# Swapping side chains on a nanobody against an archaeal PIN domain protein

A phenylalanine on a loop just past a helix marked this site on the target, a PIN domain-containing protein from Archaea. Other hydrophobic residues and several charged ones shared the surface. The binder was a nanobody, and a script chose each swap and applied it to the running best. All structures and binding effects here were inferred by computation, not observed in experiments.

Target sequence: METSYKVVLDTNFIMIPFQFGVDIKAELDRILGFRYELCIPESVLKELEGISKEKSKSGRAARASLEMKKDLTVIPGNGNADDALLALASKDTIICTNDKVLKEKIKRKGAPLIYLRQKKYLALD

Starting nanobody: EVQLQASGGGLVQAGGSLRLSCAASRSLSDIAKMGWYRQAPGKQRELVASILSSGLIYYPDSVKGRFAISRDNAENTVYLQMNSLKPEDTAVYYCNTLTRDGRHFWGQGTQVTVSS

This is the structural model for those sequences.
Amino acid sequence: METSYKVVLDTNFIMIPFQFGVDIKAELDRILGFRYELCIPESVLKELEGISKEKSKSGRAARASLEMKKDLTVIPGNGNADDALLALASKDTIICTNDKVLKEKIKRKGAPLIYLRQKKYLALD
Amino acid sequence: EVQLQASGGGLVQAGGSLRLSCAASRSLSDIAKMGWYRQAPGKQRELVASILSSGLIYYPDSVKGRFAISRDNAENTVYLQMNSLKPEDTAVYYCNTLTRDGRHFWGQGTQVTVSS
């Protein structure tokens, strides 16, 4: 039976390569060492699409991030992005977020999480 | 920084078992992931087991069902139980940690030799 681990990105996390120049795929490969599926919830995709319409640095990052959509699996779901991410948190799903409140909620579920440290590299909690 | 001491290697006949131990110099609460890698002569180092602080465990197909990783937080030690050993499992086995601040540390290797 093939083991499938999901790594699920929040809105700001997917923009990290374009905002900070950190190759999140290379960093995920470095810290995990095993195969995983990169995913976003549908609500995160909708947030990203909204940001992409802005005339801003965030808008440019969001547009660049959307070009990577073909390499991501979109997970259907209801509710806002934070609720979707929290609902997905489990022993077999790793959530990527820098949001302090969401990180604390994920920790209370006993699920793994990944975050950006010092705007330079990823860490696992 | 984390110092790691791996032990438990040796010579075993095919079908046999070995248990490797990796003692960490710091509490496992400071460590996000522990793993075991192996390297056979002429081959690249490969991951054979990892366990995250959350309890998430990974094995590649080559060892799944035969190897089991576990940890003992009171002893700051991670174990690799290797059952049904095959000659192709012959390698130097290394333990590795990823600290919560995202840094990897490596132990010395321990030789595992499986005779046919």
């Amino acid at each position: 039976m093939e083991t499938s681990y999901k790594v699920v990105l929040d809105t700001n996390f997917i923009m990290i390569p374009f905002q900070f120049g950190v190759d999140i795929k290379a960093e995920l490969d470095r810290i995990l060492g095993f195969r995983y599926e990169l995913c976003i919830p549908e609500s995160v995709l909708k947030e990203l699409e909204g940001i992409s319409k802005e005339k801003s640095k965030s808008g440019r990052a969001a547009r660049a991030s959307l070009e990577m959509k073909k390499d991501l699996t979109v997970i259907p779901g209801n509710g806002n992005a934070d609720d979707a991410l929290l609902a997905l948190a489990s022993k077999d799903t790793i959530i990527c977020t820098n949001d302090k409140v969401l990180k604390e909620k994920i920790k209370r579920k006993g699920a793994p999480l990944i975050y950006l440290r010092q705007k330079k590299y990823l860490a696992l909690d | 920084e984390v110092q790691l001491q791996a032990s438990g290697g040796g010579l075993v006949q095919a079908g046999g078992s070995l248990r490797l131990s990796c003692a960490a110099s710091r509490s496992l609460s400071d460590i996000a992931k522990m793993g075991w890698y192996r390297q056979a002569p002429g081959k690249q180092r490969e991951l054979v087991a990892s366990i995250l602080s959350s309890g998430l465990i990974y094995y590649p197909d080559s060892v799944k069902g035969r190897f089991a990783i576990s940890r003992d937080n009171a002893e700051n030690t991670v174990y690799l139980q290797m059952n049904s050993l095959k000659p192709e499992d012959t390698a130097v086995y290394y333990c590795n940690t990823l600290t919560r601040d995202g840094r990897h540390f490596w132990g010395q290797g321990t030789q595992v030799t499986v005779s046919s």

Residues are numbered sequentially along each chain, not by an antibody scheme. In the starting model, the binder's CDR2 loop lay against target Tyr5, Phe34, Ile94, Pro112 and Leu124. Its CDR3 reached target Arg30, Ile31 and the stretch ending in Asp125, with CDR1 and the framework adding further contacts.

1. S53R replaced a CDR2 serine that only grazed target Asp125. When binding was assessed, the variant was predicted to bind more strongly than the starting design. Arg53 formed a salt bridge with that aspartate, its length and positive charge probably making use of a partner serine could hardly reach. The swap was kept.

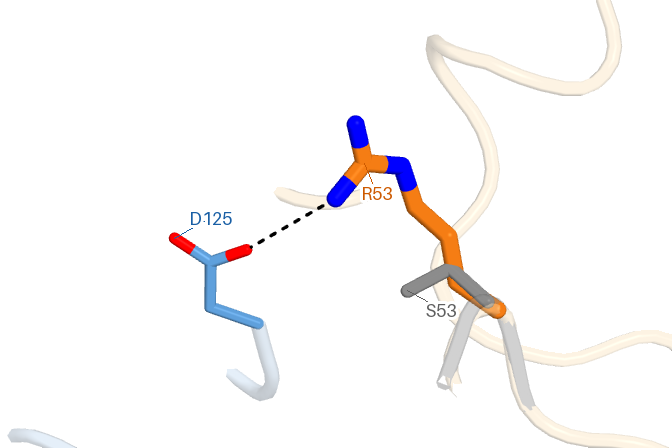
S53R beside target Asp125, with the old side chain in gray, the new one in orange and the target's residues in blue. These views use one predicted model apiece and draw its polar contacts as dashes; some don't hold up in repeat predictions, and the text doesn't count them.

2. S54T changed the neighboring serine, which rested on target Pro112. This variant was expected to bind more tightly than the running best, and it was carried forward. Thr54 touched target Ala111 as well as Pro112, and binder Leu52 also gained contact with the proline. Threonine's extra methyl group likely improved the fit against this loop.

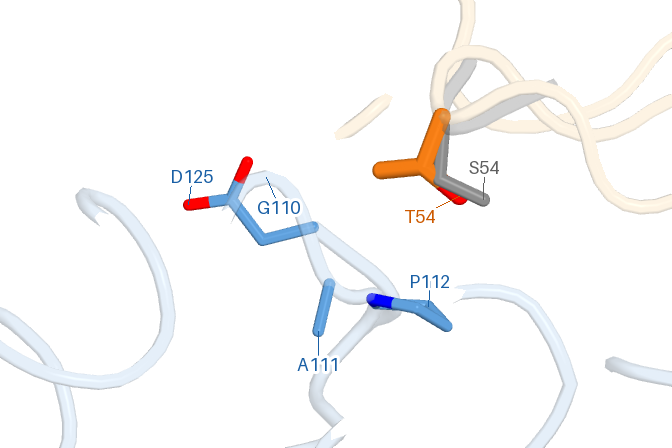
S54T with target Gly110, Ala111, Pro112 and Asp125.

3. S50A removed the hydroxyl from a CDR2 serine that brushed target Phe34. The predicted change in binding was an increase, so the swap stayed. Ala50 still only brushed the ring, and binder Asp61 came near the like-charged target Glu2, so the contacts did not explain the gain. A small nonpolar group may simply have suited the aromatic neighbor better.

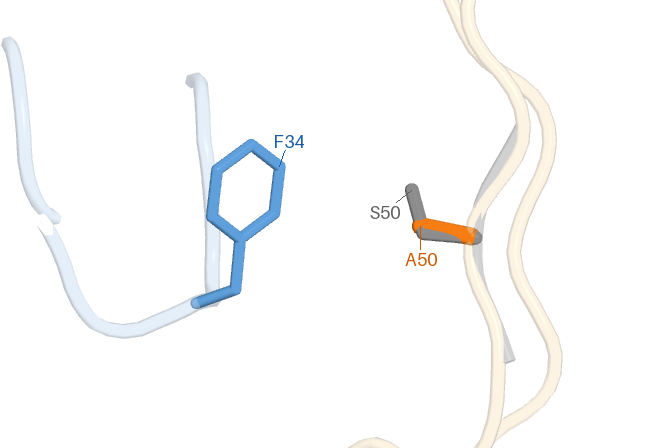
S50A next to target Phe34.

4. L52G removed a CDR2 side chain that lay against target Phe34, Pro112 and Leu124. On assessment, modelled binding was far weaker than for the running best, and leucine stayed. Gly52 made no lasting contact, and binder Thr54 lost target Ala111 and Pro112. New contacts from binder Lys33 and Leu56 apparently could not replace a leucine bridging this hydrophobic patch.

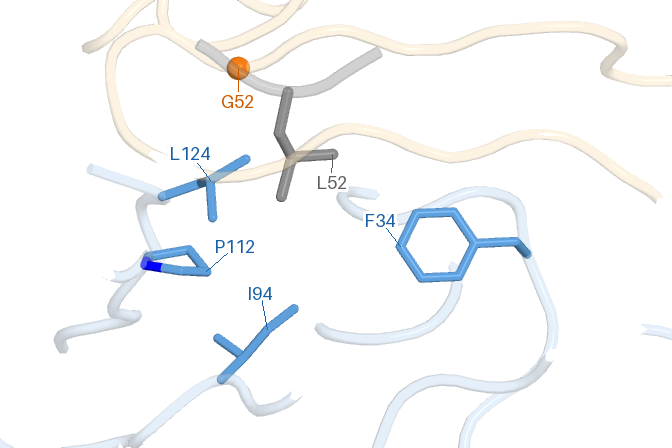
L52G among target Phe34, Ile94, Pro112 and Leu124.

5. D101T swapped a CDR3 aspartate that lightly touched target Arg117, Tyr121 and Ala123. The variant was expected to bind about as well as the running best and was not adopted. Thr101 leaned on target Arg117, while binder Tyr58 lost a hydrogen bond to target Glu2. The changes may have offset each other, or the aspartate may have contributed little.

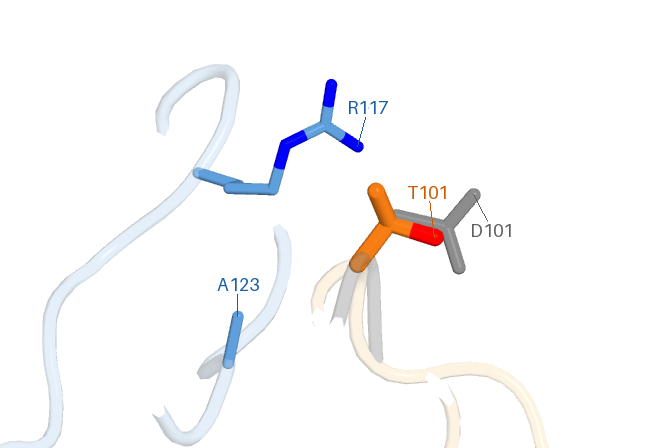
D101T with target Arg117 and Ala123.

6. L56F put an aromatic ring in place of a CDR2 leucine that sat against target Tyr5, Asp92 and Ile94. The computed effect on binding was a large decrease, and the swap was dropped. Phe56 kept the first two contacts but traded target Ile94 for Phe34. The broad, flat ring probably could not settle where leucine had.

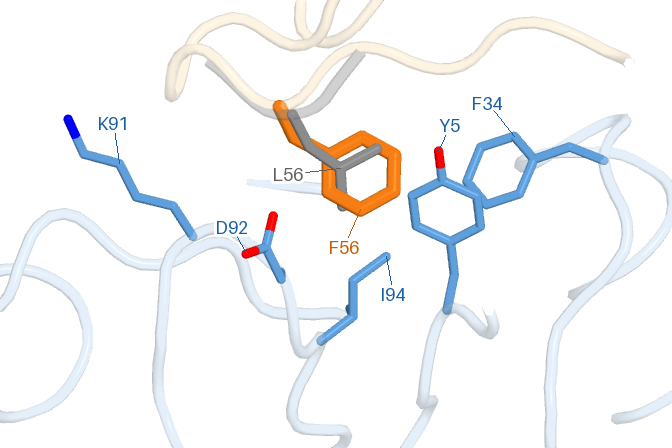
L56F among target Tyr5, Phe34, Lys91, Asp92 and Ile94.

7. A50L enlarged the binder alanine that just reached target Phe34. Assessed against the running best, the variant was predicted to bind less strongly, so alanine remained. Leu50 did press on the ring, but binder Leu52 lost its own contact there, and binder Lys33 lost target Leu32. The added bulk seemed to gain its contact at the neighbors' expense.

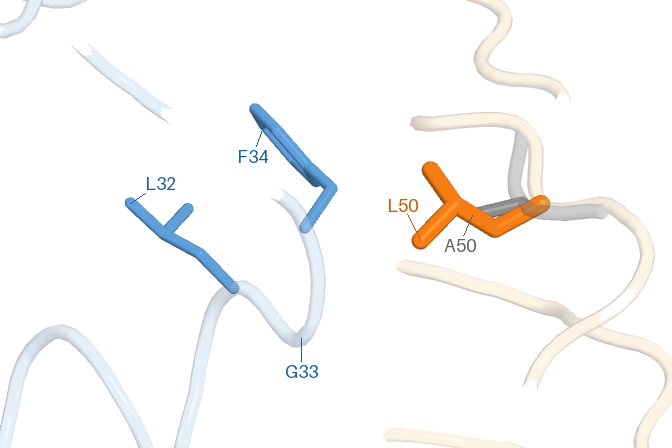
A50L beside target Leu32, Gly33 and Phe34.

8. Y58R replaced a CDR2 tyrosine that hydrogen-bonded to target Glu2 and lay against target Tyr5 and Phe34. The variant was expected to bind far less tightly than the running best and was set aside. Arg58 still touched both rings but lacked the hydrogen bond. A flexible, charged chain was probably a poor substitute for tyrosine in this aromatic cluster.

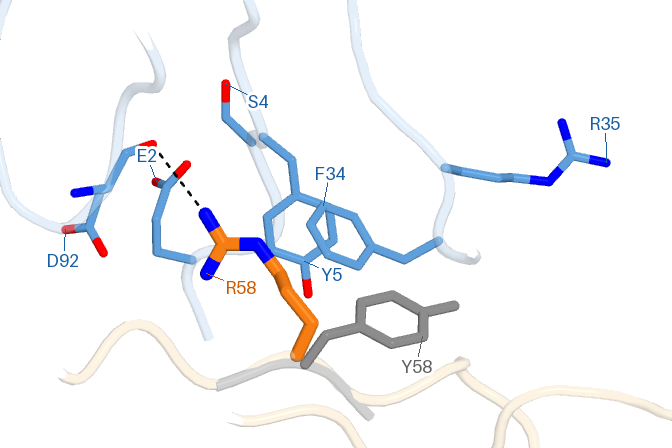
Y58R with nearby target residues, including Glu2, Tyr5, Phe34 and Arg35.

9. L56I exchanged the binder leucine touching target Tyr5, Asp92 and Ile94 for its isomer. The predicted change in binding was a steep drop, and leucine was retained. Ile56 kept target Tyr5 but otherwise met Lys91 and Pro112, while binder Leu52 lost target Phe34 and binder Thr54 lost target Ala111. Since size was unchanged, branching closer to the backbone was the likely problem.

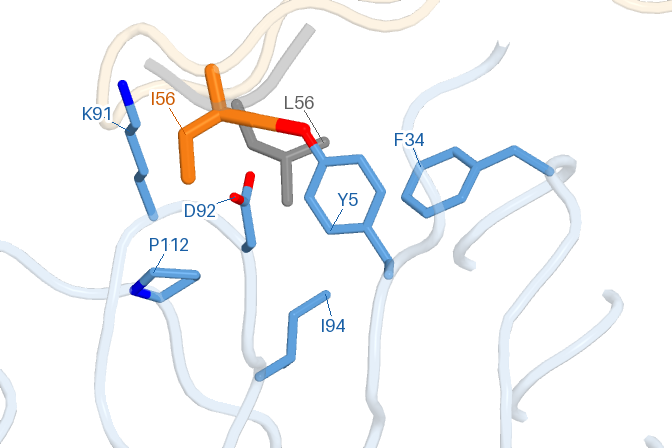
L56I among target Tyr5, Phe34, Lys91, Asp92, Ile94 and Pro112.

10. L98R changed a CDR3 leucine nestled against target Ile31 and Leu124. Its assessment put computed binding far below that of the running best, which stayed in place. Arg98 kept Ile31 and hydrogen-bonded to the backbone of target Arg30, but it left Leu124 and brought its own positive charge close to Arg30's. Binder Lys33 and Leu52 also lost contacts. Repulsion and poorer packing plausibly outweighed new hydrogen bonds, including those from binder Arg53 and Arg100.

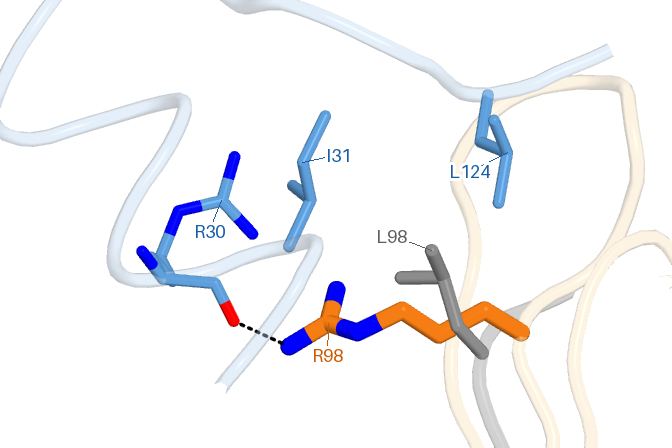
L98R with target Arg30, Ile31 and Leu124.

11. T54A shortened the binder threonine that lay along target Gly110, Ala111 and Pro112. The variant was expected to bind less tightly than the running best, so threonine stayed. Ala54 held the latter two residues but not Gly110, and among other shifts binder Leu52 lost target Phe34. Threonine appeared to cover this loop better than the smaller alanine or serine.

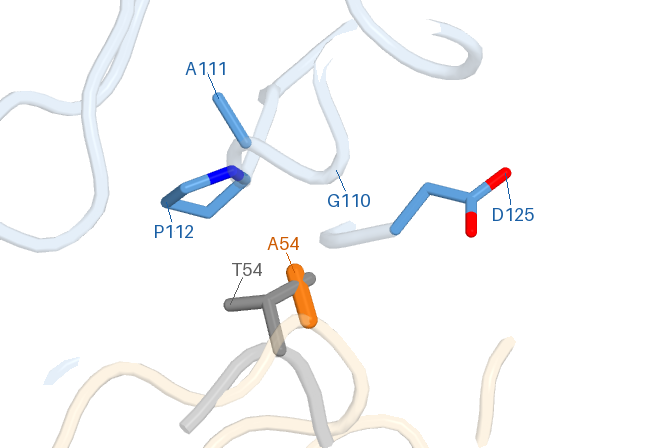
T54A with target Gly110, Ala111, Pro112 and Asp125.

12. R53L replaced the binder arginine that was salt-bridged to target Asp125. The modelled effect on binding was a decrease, and the swap was discarded. Leu53 found no stable partner, and binder Leu52 slipped off target Phe34. Together with the serine comparison, this suggested that arginine's charge and reach mattered more than bulk alone.

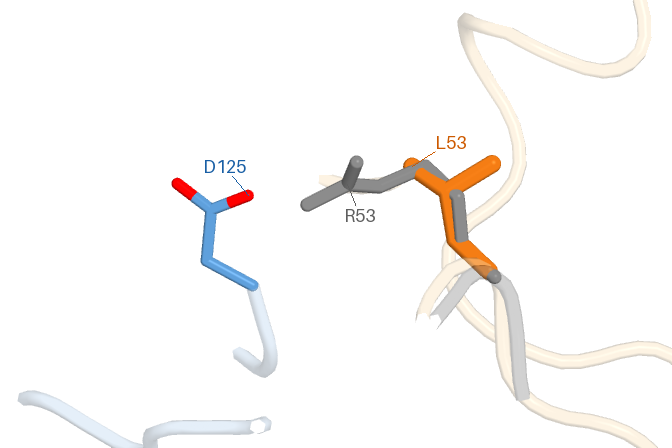
R53L beside target Asp125.

13. G102S added a side chain to a CDR3 glycine whose backbone hydrogen-bonded to target Arg30. When assessed, the variant was predicted to bind more strongly than the running best, and it took that place. Ser102 kept the backbone bond, added hydrogen bonds to target Arg30 and the backbone of target Leu122, and touched target Tyr121 and Ala123. Its small polar side chain seemed well placed to engage helix and strand together.

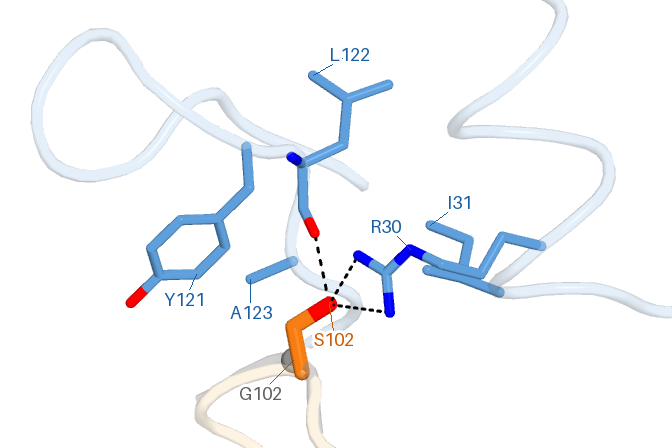
G102S among target Arg30, Ile31, Tyr121, Leu122 and Ala123.

14. L56Y put tyrosine where the binder's leucine met target Tyr5, Asp92 and Ile94. The variant was expected to bind less tightly than the running best and was not kept. Tyr56 touched target Tyr5 and Phe34, while binder Ile57 lost its backbone hydrogen bond to Tyr5 and binder Tyr58 lost contact with that same residue. As with phenylalanine, the ring probably fitted leucine's space poorly.

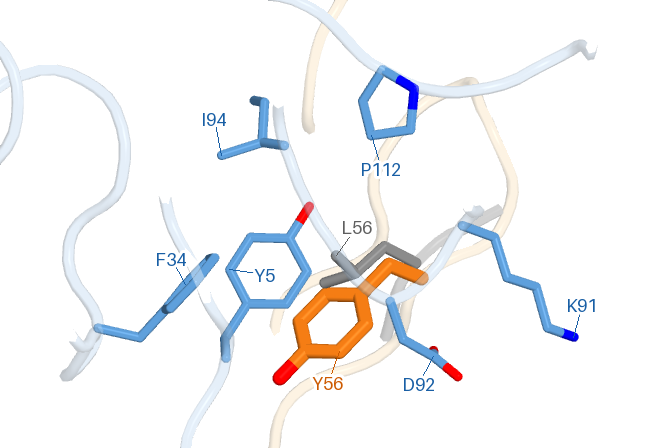
L56Y among target Tyr5, Phe34, Lys91, Asp92, Ile94 and Pro112.

15. S29Y enlarged a CDR1 serine that had no consistent contact with the target. The predicted change in binding was essentially none, and serine stayed. Tyr29 made no lasting contact either, presumably because the position lay outside the interface.

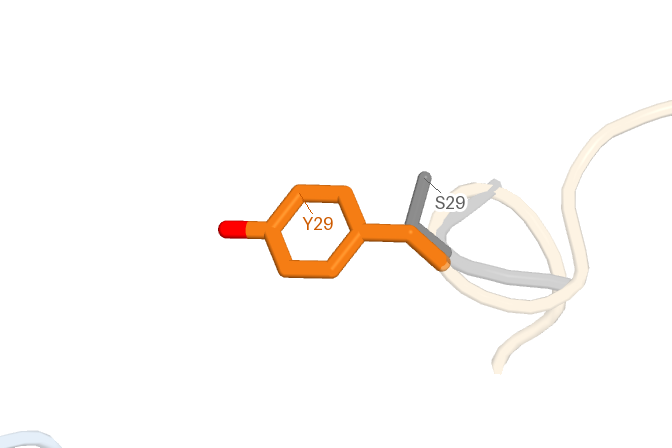
S29Y, with no target residue close enough to be drawn.

The best design overall was variant 13, carrying S50A/S53R/S54T/G102S. It was predicted to bind far better than the starting nanobody, and its interface was modelled with confidence.

Final nanobody: EVQLQASGGGLVQAGGSLRLSCAASRSLSDIAKMGWYRQAPGKQRELVAAILRTGLIYYPDSVKGRFAISRDNAENTVYLQMNSLKPEDTAVYYCNTLTRDSRHFWGQGTQVTVSS

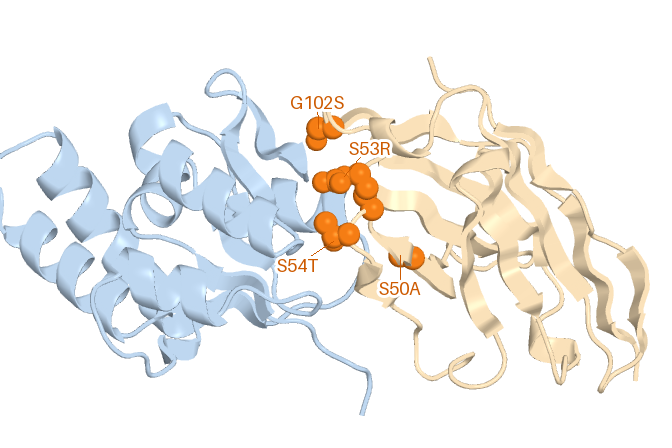
The whole final complex, with the target in pale blue, the binder in pale orange and the side chains that differ from the start as orange spheres.

## What this target wants from a binder

The predictions favored a closely fitted hydrophobic center. Binder Leu52 lay on target Phe34, Pro112 and Leu124; binder Leu56 on target Tyr5, Asp92 and Ile94; binder Tyr58 on target Tyr5 and Phe34; and binder Leu98 on target Ile31 and Leu124. Shape appeared especially important at binder position 56, where every replacement lost target Ile94 and lowered predicted binding.

Around that center, they favored a binder with a small nonpolar alanine at 50, a long positive arginine at 53 facing target Asp125, threonine at 54 along the target's Pro112 loop, and a hydrogen-bonding serine at 102 between target Arg30 and Leu122.

They argued against stripping the side chain from binder position 52, putting arginine at 58 or 98, placing a ring or an earlier branch at 56, crowding 50, shrinking 54 or giving up the salt bridge at 53. The single swaps tried at 29 and 101 made little predicted difference.